A valine sits on a helix of the phage gp6-like head-tail connector protein from Enterobacterales, offering a hydrophobic foothold among leucines, serines and an aspartate. That surface is our target, and our binder is a nanobody. Every structure and binding effect we discuss is computed, not measured.

Here is the target: MRTTRVTLRLSRAVSDVMLDDIKAIIPADALQVFINQLDETHYATLECIQTEQNCSLIASALVVWRLLGHIKSLTYRNGDVLRDVSDASQFQIFTMLRAPLTVLAVH

And here is the starting nanobody: QVQLVESGGGLVQAGGSLRLSCAASGSTSGFNAMGWYRQAPGKQRELVAAILNGKTEKYADSVKGRFTLSRDNAKNTVYLQMNSLKPEDTAVYYCNVLGLGEYWGQGTQVTVSS

Predicted complex (target, then binder):
Amino acid sequence: MRTTRVTLRLSRAVSDVMLDDIKAIIPADALQVFINQLDETHYATLECIQTEQNCSLIASALVVWRLLGHIKSLTYRNGDVLRDVSDASQFQIFTMLRAPLTVLAVH
Amino acid sequence: QVQLVESGGGLVQAGGSLRLSCAASGSTSGFNAMGWYRQAPGKQRELVAAILNGKTEKYADSVKGRFTLSRDNAKNTVYLQMNSLKPEDTAVYYCNVLGLGEYWGQGTQVTVSS
Repeated sequence: MRTTRVTLRLSRAVSDVMLDDIKAIIPADALQVFINQLDETHYATLECIQTEQNCSLIASALVVWRLLGHIKSLTYRNGDVLRDVSDASQFQIFTMLRAPLTVLAVH
Repeated sequence: QVQLVESGGGLVQAGGSLRLSCAASGSTSGFNAMGWYRQAPGKQRELVAAILNGKTEKYADSVKGRFTLSRDNAKNTVYLQMNSLKPEDTAVYYCNVLGLGEYWGQGTQVTVSS
């Protein structure tokens, strides 16, 4: 069975407050983390297996950090589609994270 | 559907402590993310504390070090221990499952006198 992954791209500022939280709630064998120290806008790239549980946990974490004032914007990318989804609900974020080839940029 | 009932509020002097309870009934499958919120008169509701996956606790900066979450899985209850209370903590406190958004109970009033 093919395993599909969602991509999160975190700014450095978001990574400083959120990266350890994601690592704590997602199993280590389902998550790969890549750091580009020269890119403060896309400092951390996270690839996560798109299970229902993983996507639900990531969506909830994003909402918590937004409500606490640590996230300023969310940008959805899928192919040529680019949308500002900064006000998306937890369920809308969950649905986006479940879609194939999704990249969500978090600043 | 999950029903959440807040309790444990009251009047306390500054520096005092209270423990709030959030008792859940109904389906428990949505409990991988819960939060405590508060709303003071004339202000927007704000998140105070949250627990993710029953494990990772996050707090607003204004309460960090003073408020602590805990849970009793046998009772489907989440607690907010509030220590070193300040008049600025006066508000109605609500619990809610993160992601369900639009349903709010009556809350529990916390009043901190100087």

Numbering runs sequentially along each chain, without an antibody scheme, and residues belong to the binder unless marked as the target's. Our valine is target V64, initially covered by framework L47, by A50, L52 and K58 of CDR2, and by L98 of CDR3. Each mutant is built on the best design so far, the reference, and compared with it.

## Mutant 1

N32Y with L52Y is predicted to be strongly deleterious. In the reference, N32 of CDR1 hydrogen-bonds to target S56, while L52 lies against target S60, A61 and V64. The mutant has no reliable placement, perhaps because these close-fitting spots lack room for aromatic rings.

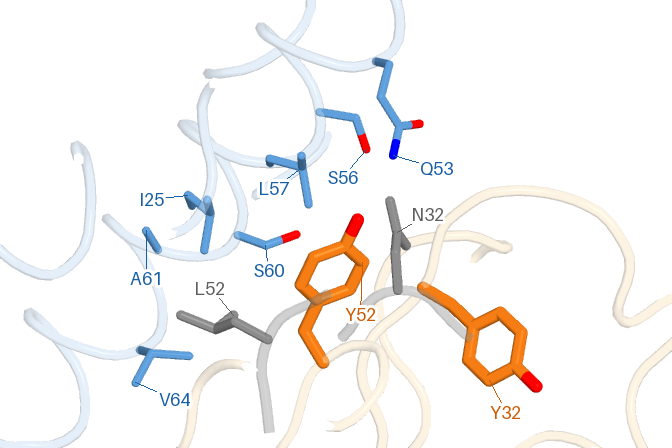
N32Y and L52Y overlaid on the reference pose near target S56 and V64, with old side chains gray, new ones orange and target residues blue. In every panel, a dashed line is a polar contact in that particular model; the description keeps to bonds found in a majority of the models.

## Mutant 2

Pairing L52Y with K58R also underperforms badly in silico. K58 forms a salt bridge with target D21, and arginine keeps the charge, yet the modelled complex is uncertain. Suspicion falls on the recurring tyrosine, though neither edit is tested alone.

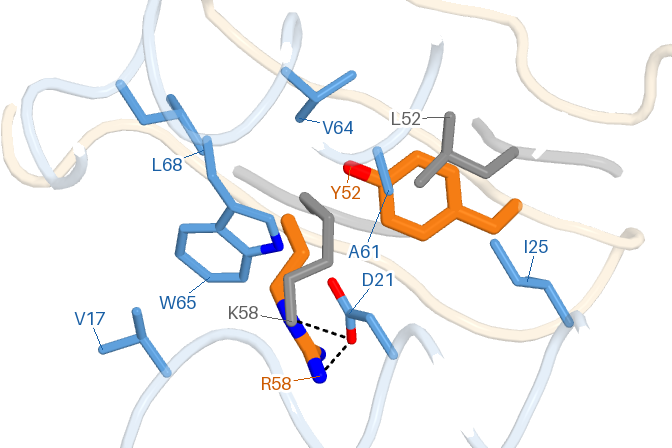
L52Y and K58R beside target D21, A61 and V64.

## Mutant 3

A50Y, K55F and K58R, all in CDR2, are predicted to be highly deleterious. Little A50 rests on target V64, and K55 only grazes target A24. Again no dependable pose emerges, so crowding by the larger side chains remains a guess.

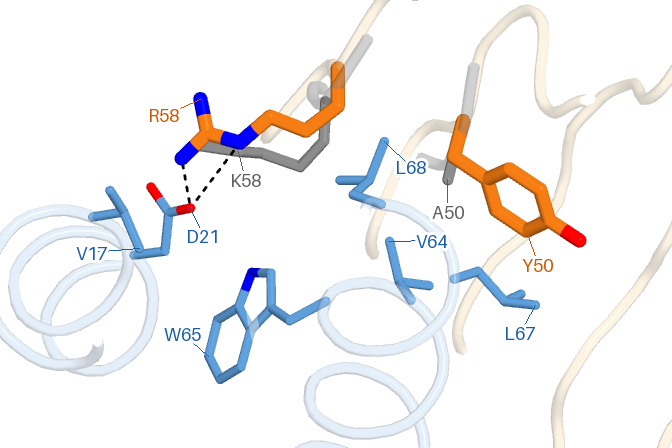
A50Y and K58R near target D21, V64 and L68.

## Mutant 4

L52I with L98F outperforms the reference in silico. I52 trades target S60 for target I25, keeping its other neighbors. F98 extends the leucine's contact with target V64 to target V63 and L67. Fuller hydrophobic coverage plausibly explains the gain, and we carry both edits forward.

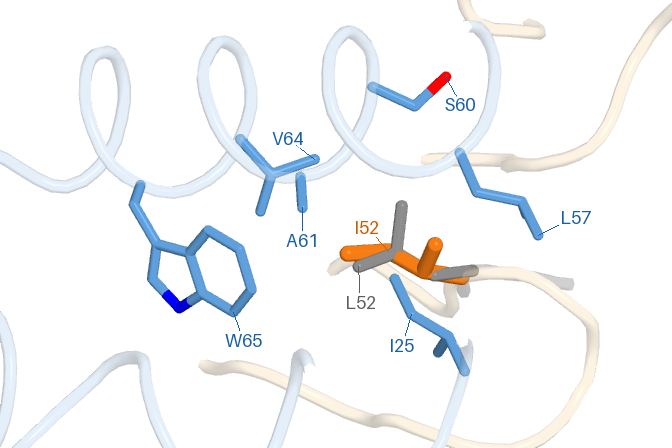
L52I among target I25, A61 and V64.

## Mutant 5

The prediction for N32I, A50G and G99P is strongly deleterious, and the pose is unresolved. Isoleucine cannot reproduce the hydrogen bonds from N32 to target S56 and S60. Glycine removes a methyl from beside target V64, and proline constrains CDR3 where its backbone bonds to target Q90. Any of these could matter.

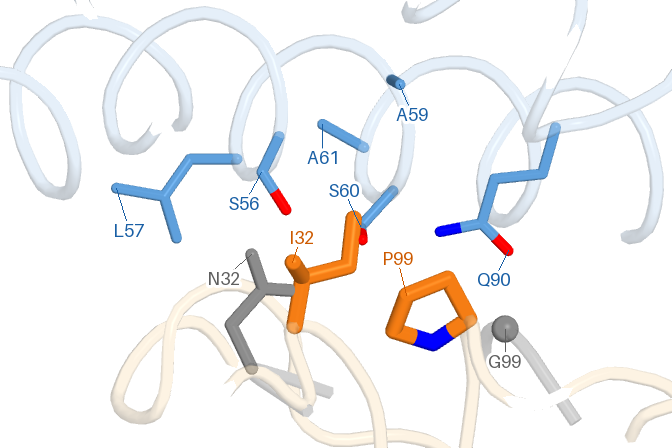
N32I and G99P overlaid on the reference pose near target S56, S60 and Q90.

## Mutant 6

N53Q with T56S underperforms by a wide margin in silico. In CDR2, N53 touches target I25 and L57, but the longer glutamine keeps only the leucine. F98 also loses target L67. S56 gains a hydrogen bond to target D21 and fresh packing appears elsewhere, apparently without compensating.

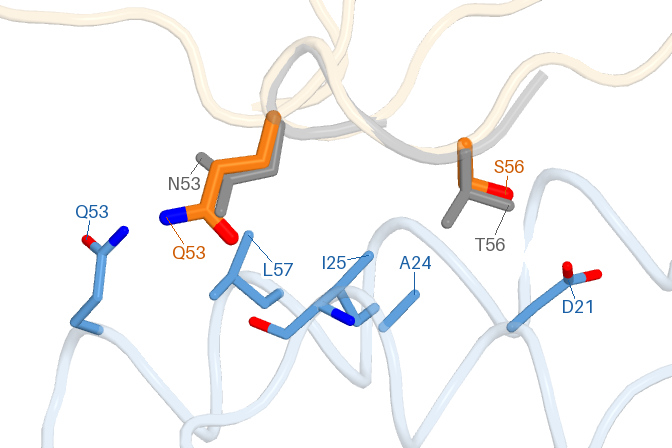
N53Q and T56S with target D21, I25 and L57.

## Mutant 7

A33V with G101R is predicted to be beneficial, and both join the reference. In CDR1, A33 merely brushes target S60, whereas valine reaches target V64, a natural hydrophobic partner. Nearby contacts shift: N32 adds a bond to the backbone of target S56, while A50 leaves target V64. R101 in CDR3 makes no lasting contact, although we cannot exclude a contribution.

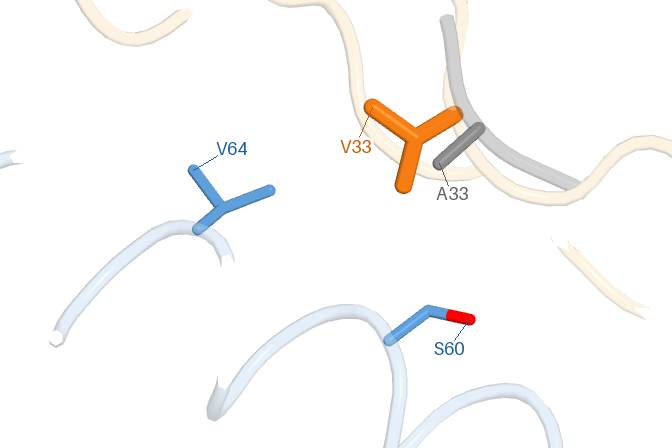
A33V next to target S60 and V64.

## Mutant 8

In CDR3, G99R with L100H underperforms severely in silico. Position 99 loses its backbone hydrogen bond to target Q90. H100 finds target E52 and F94, but F98 slips off target V64 and K58 loses packing against target D21. The loop may be trading central contacts for peripheral ones.

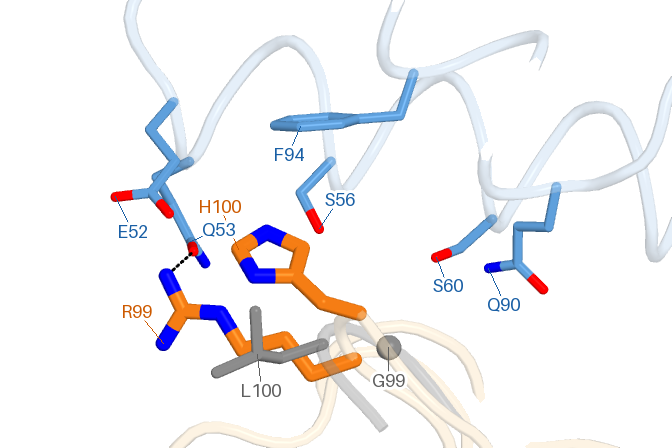
G99R and L100H near target E52, Q90 and F94.

## Mutant 9

N53T plus G99S is predicted to be markedly deleterious. S99 preserves the backbone bond to target Q90, but T53 only skims target I25 and L57, and L47 loses target V64. Looser packing is a possible cause, though the serine may share responsibility.

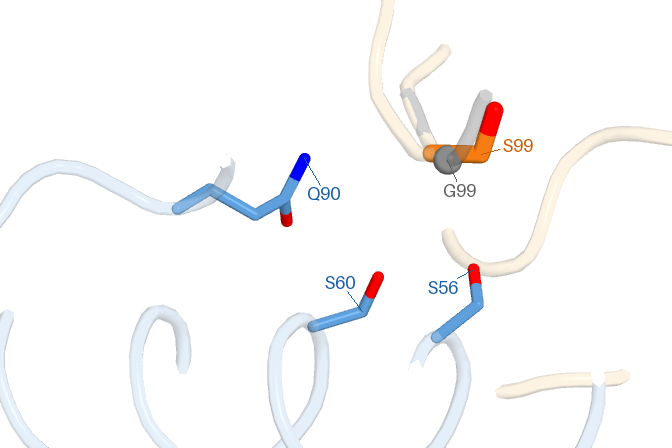
G99S with target S56, S60 and Q90.

## Mutant 10

Together, N32D, T56V and E57P outperform the reference in silico, and all are kept. D32 still hydrogen-bonds to target S56 and S60, whose hydroxyls suit a carboxylate, although the bond to the target backbone goes. V56 rests against target D21 without threonine's hydrogen bond, and G99 loses its bond to target Q90. P57 has no steady contact but might stiffen CDR2. The contacts alone do not explain this gain.

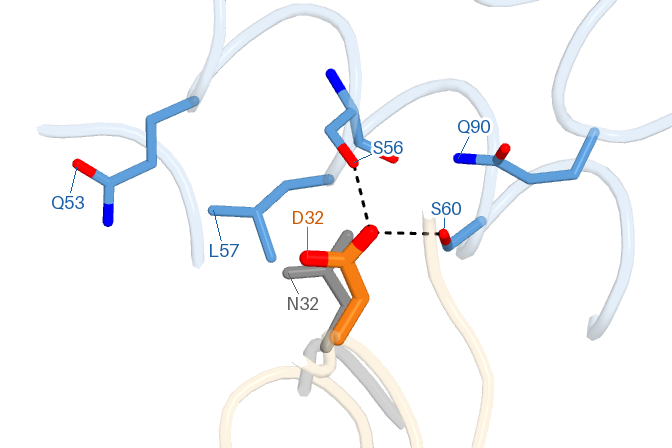
N32D beside target S56, L57 and S60.

## Mutant 11

A50G with N53L is predicted to be strongly deleterious. L53 meets target I25 and L57 just as asparagine does, and glycine gives up only a faint touch on target V64. The contacts offer little explanation for so large a drop.

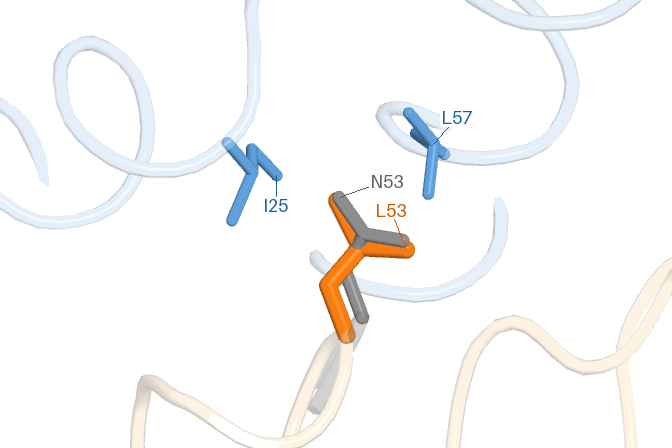
N53L against target I25 and L57.

## Mutant 12

Combining D32G, V56L and Y59L underperforms heavily in silico. Glycine removes the hydrogen bonds to target S56 and S60, a likely cost. L56 reaches target I25, but I52 and N53 both lose it, suggesting competition for that space. Position 59 in CDR2 stays at the fringe of target L68.

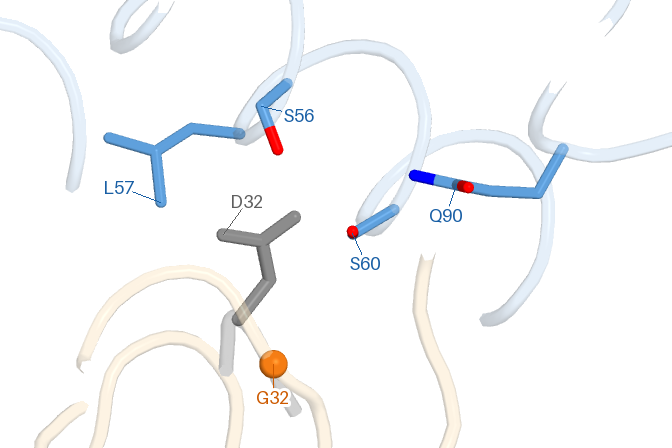
D32G near target S56, L57 and S60.

## Mutant 13

For K58S with G99F, the prediction is highly deleterious. The short serine forfeits the salt bridge to target D21 and most of lysine's packing against target V64 and L68. F99 finds no stable partner, and neighboring F98 comes away from target S60, V63 and V64. Both loops appear to suffer.

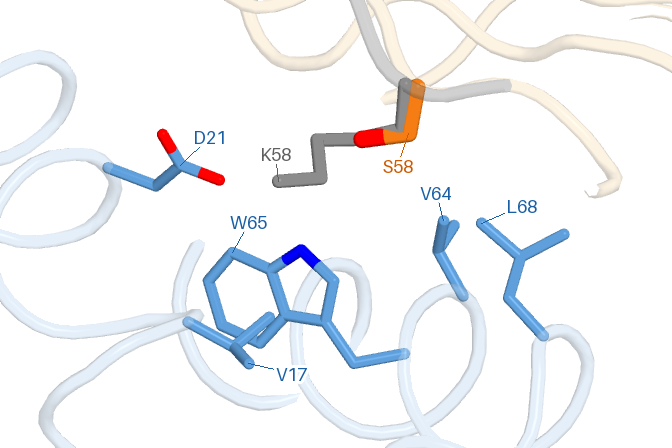
K58S with target D21, V64 and L68.

## Mutant 14

D32P with L100V underperforms in silico. Proline still sits against target L57 and S60, but its ring cannot hydrogen-bond to the serines. The shorter V100 loses leucine's contact with target F94. Either loss could account for the decline.

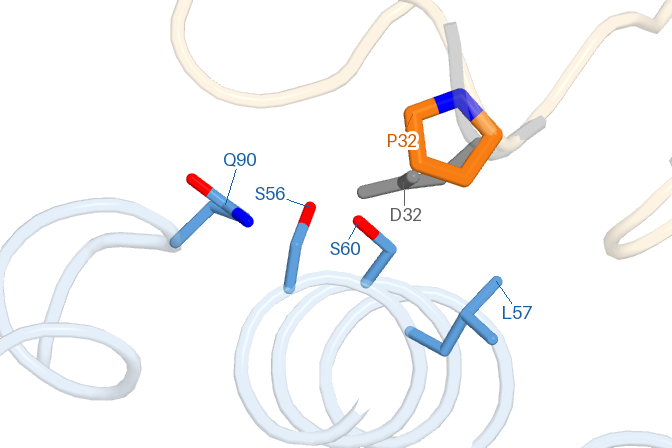
D32P beside target S56, L57 and S60.

## Mutant 15

K58T and F98N are jointly predicted to be deleterious. T58 keeps target L68 but loses target V64 and the salt bridge. N98 replaces broad aromatic packing with a hydrogen bond to target Q90. New polar contacts, here and elsewhere, seem a poor exchange for what is lost.

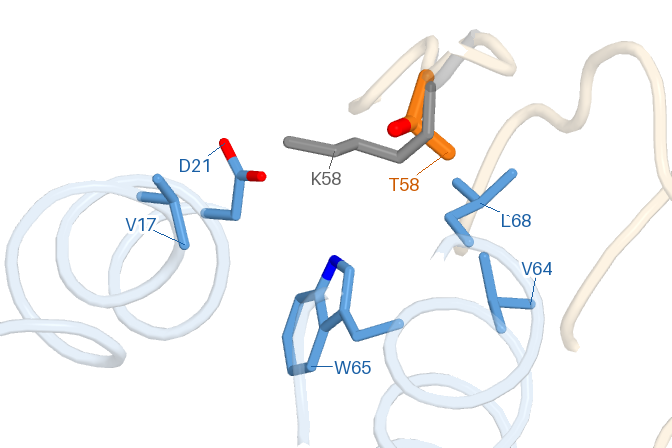
K58T near target D21, V64 and L68.

## Mutant 16

D32N with V56T, restoring two starting residues, underperforms sharply in silico. N32 bonds to target S56 and S60, and T56 still touches target D21, so the contacts reveal little. Because P57 remains, we can infer that proline alone does not deliver the earlier gain: D32, V56 or both contribute.

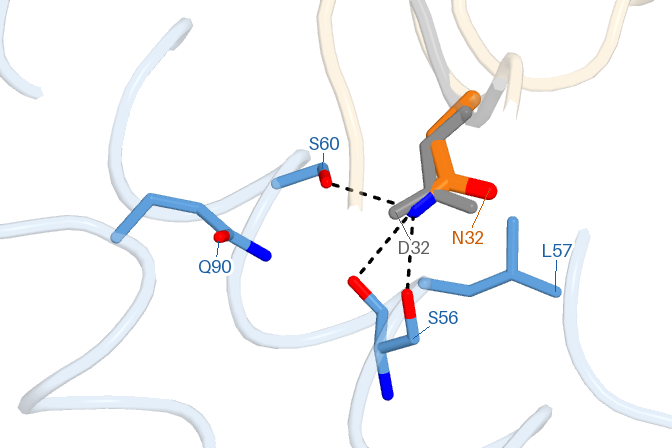
D32N with target S56, L57 and S60.

## What this target wants

The best design is mutant 10, which far outperforms the start in silico and has a confidently predicted interface. It carries N32D, A33V, L52I, T56V, E57P, L98F and G101R.

Its sequence is: QVQLVESGGGLVQAGGSLRLSCAASGSTSGFDVMGWYRQAPGKQRELVAAIINGKVPKYADSVKGRFTLSRDNAKNTVYLQMNSLKPEDTAVYYCNVFGLREYWGQGTQVTVSS

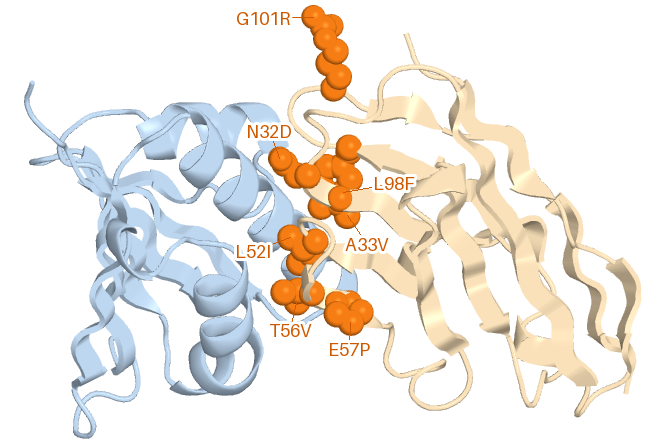
The final complex, with the target pale blue, the binder pale orange and side chains that differ from the start as orange spheres.

So what should we take away? The predictions favor a close hydrophobic cover over target V64, built from branched V33, L47 and I52 and aromatic F98. Framework Y37 extends it to target L67, and L100 to target F94. Around that cover they favor aspartate at 32 for target S56 and S60, asparagine at 53 against target I25 and L57, and valine at 56 beside target D21. Lysine at 58 supplies both packing and a salt bridge.

They disfavor tyrosine at 52, tyrosine or glycine at 50, losing the hydrogen bonds at 32, shortening K58, making 98 small and polar, and replacing N53 or G99. Since the edits always come in groups, these preferences are inferences about individual positions, and the predictions support the combination most firmly.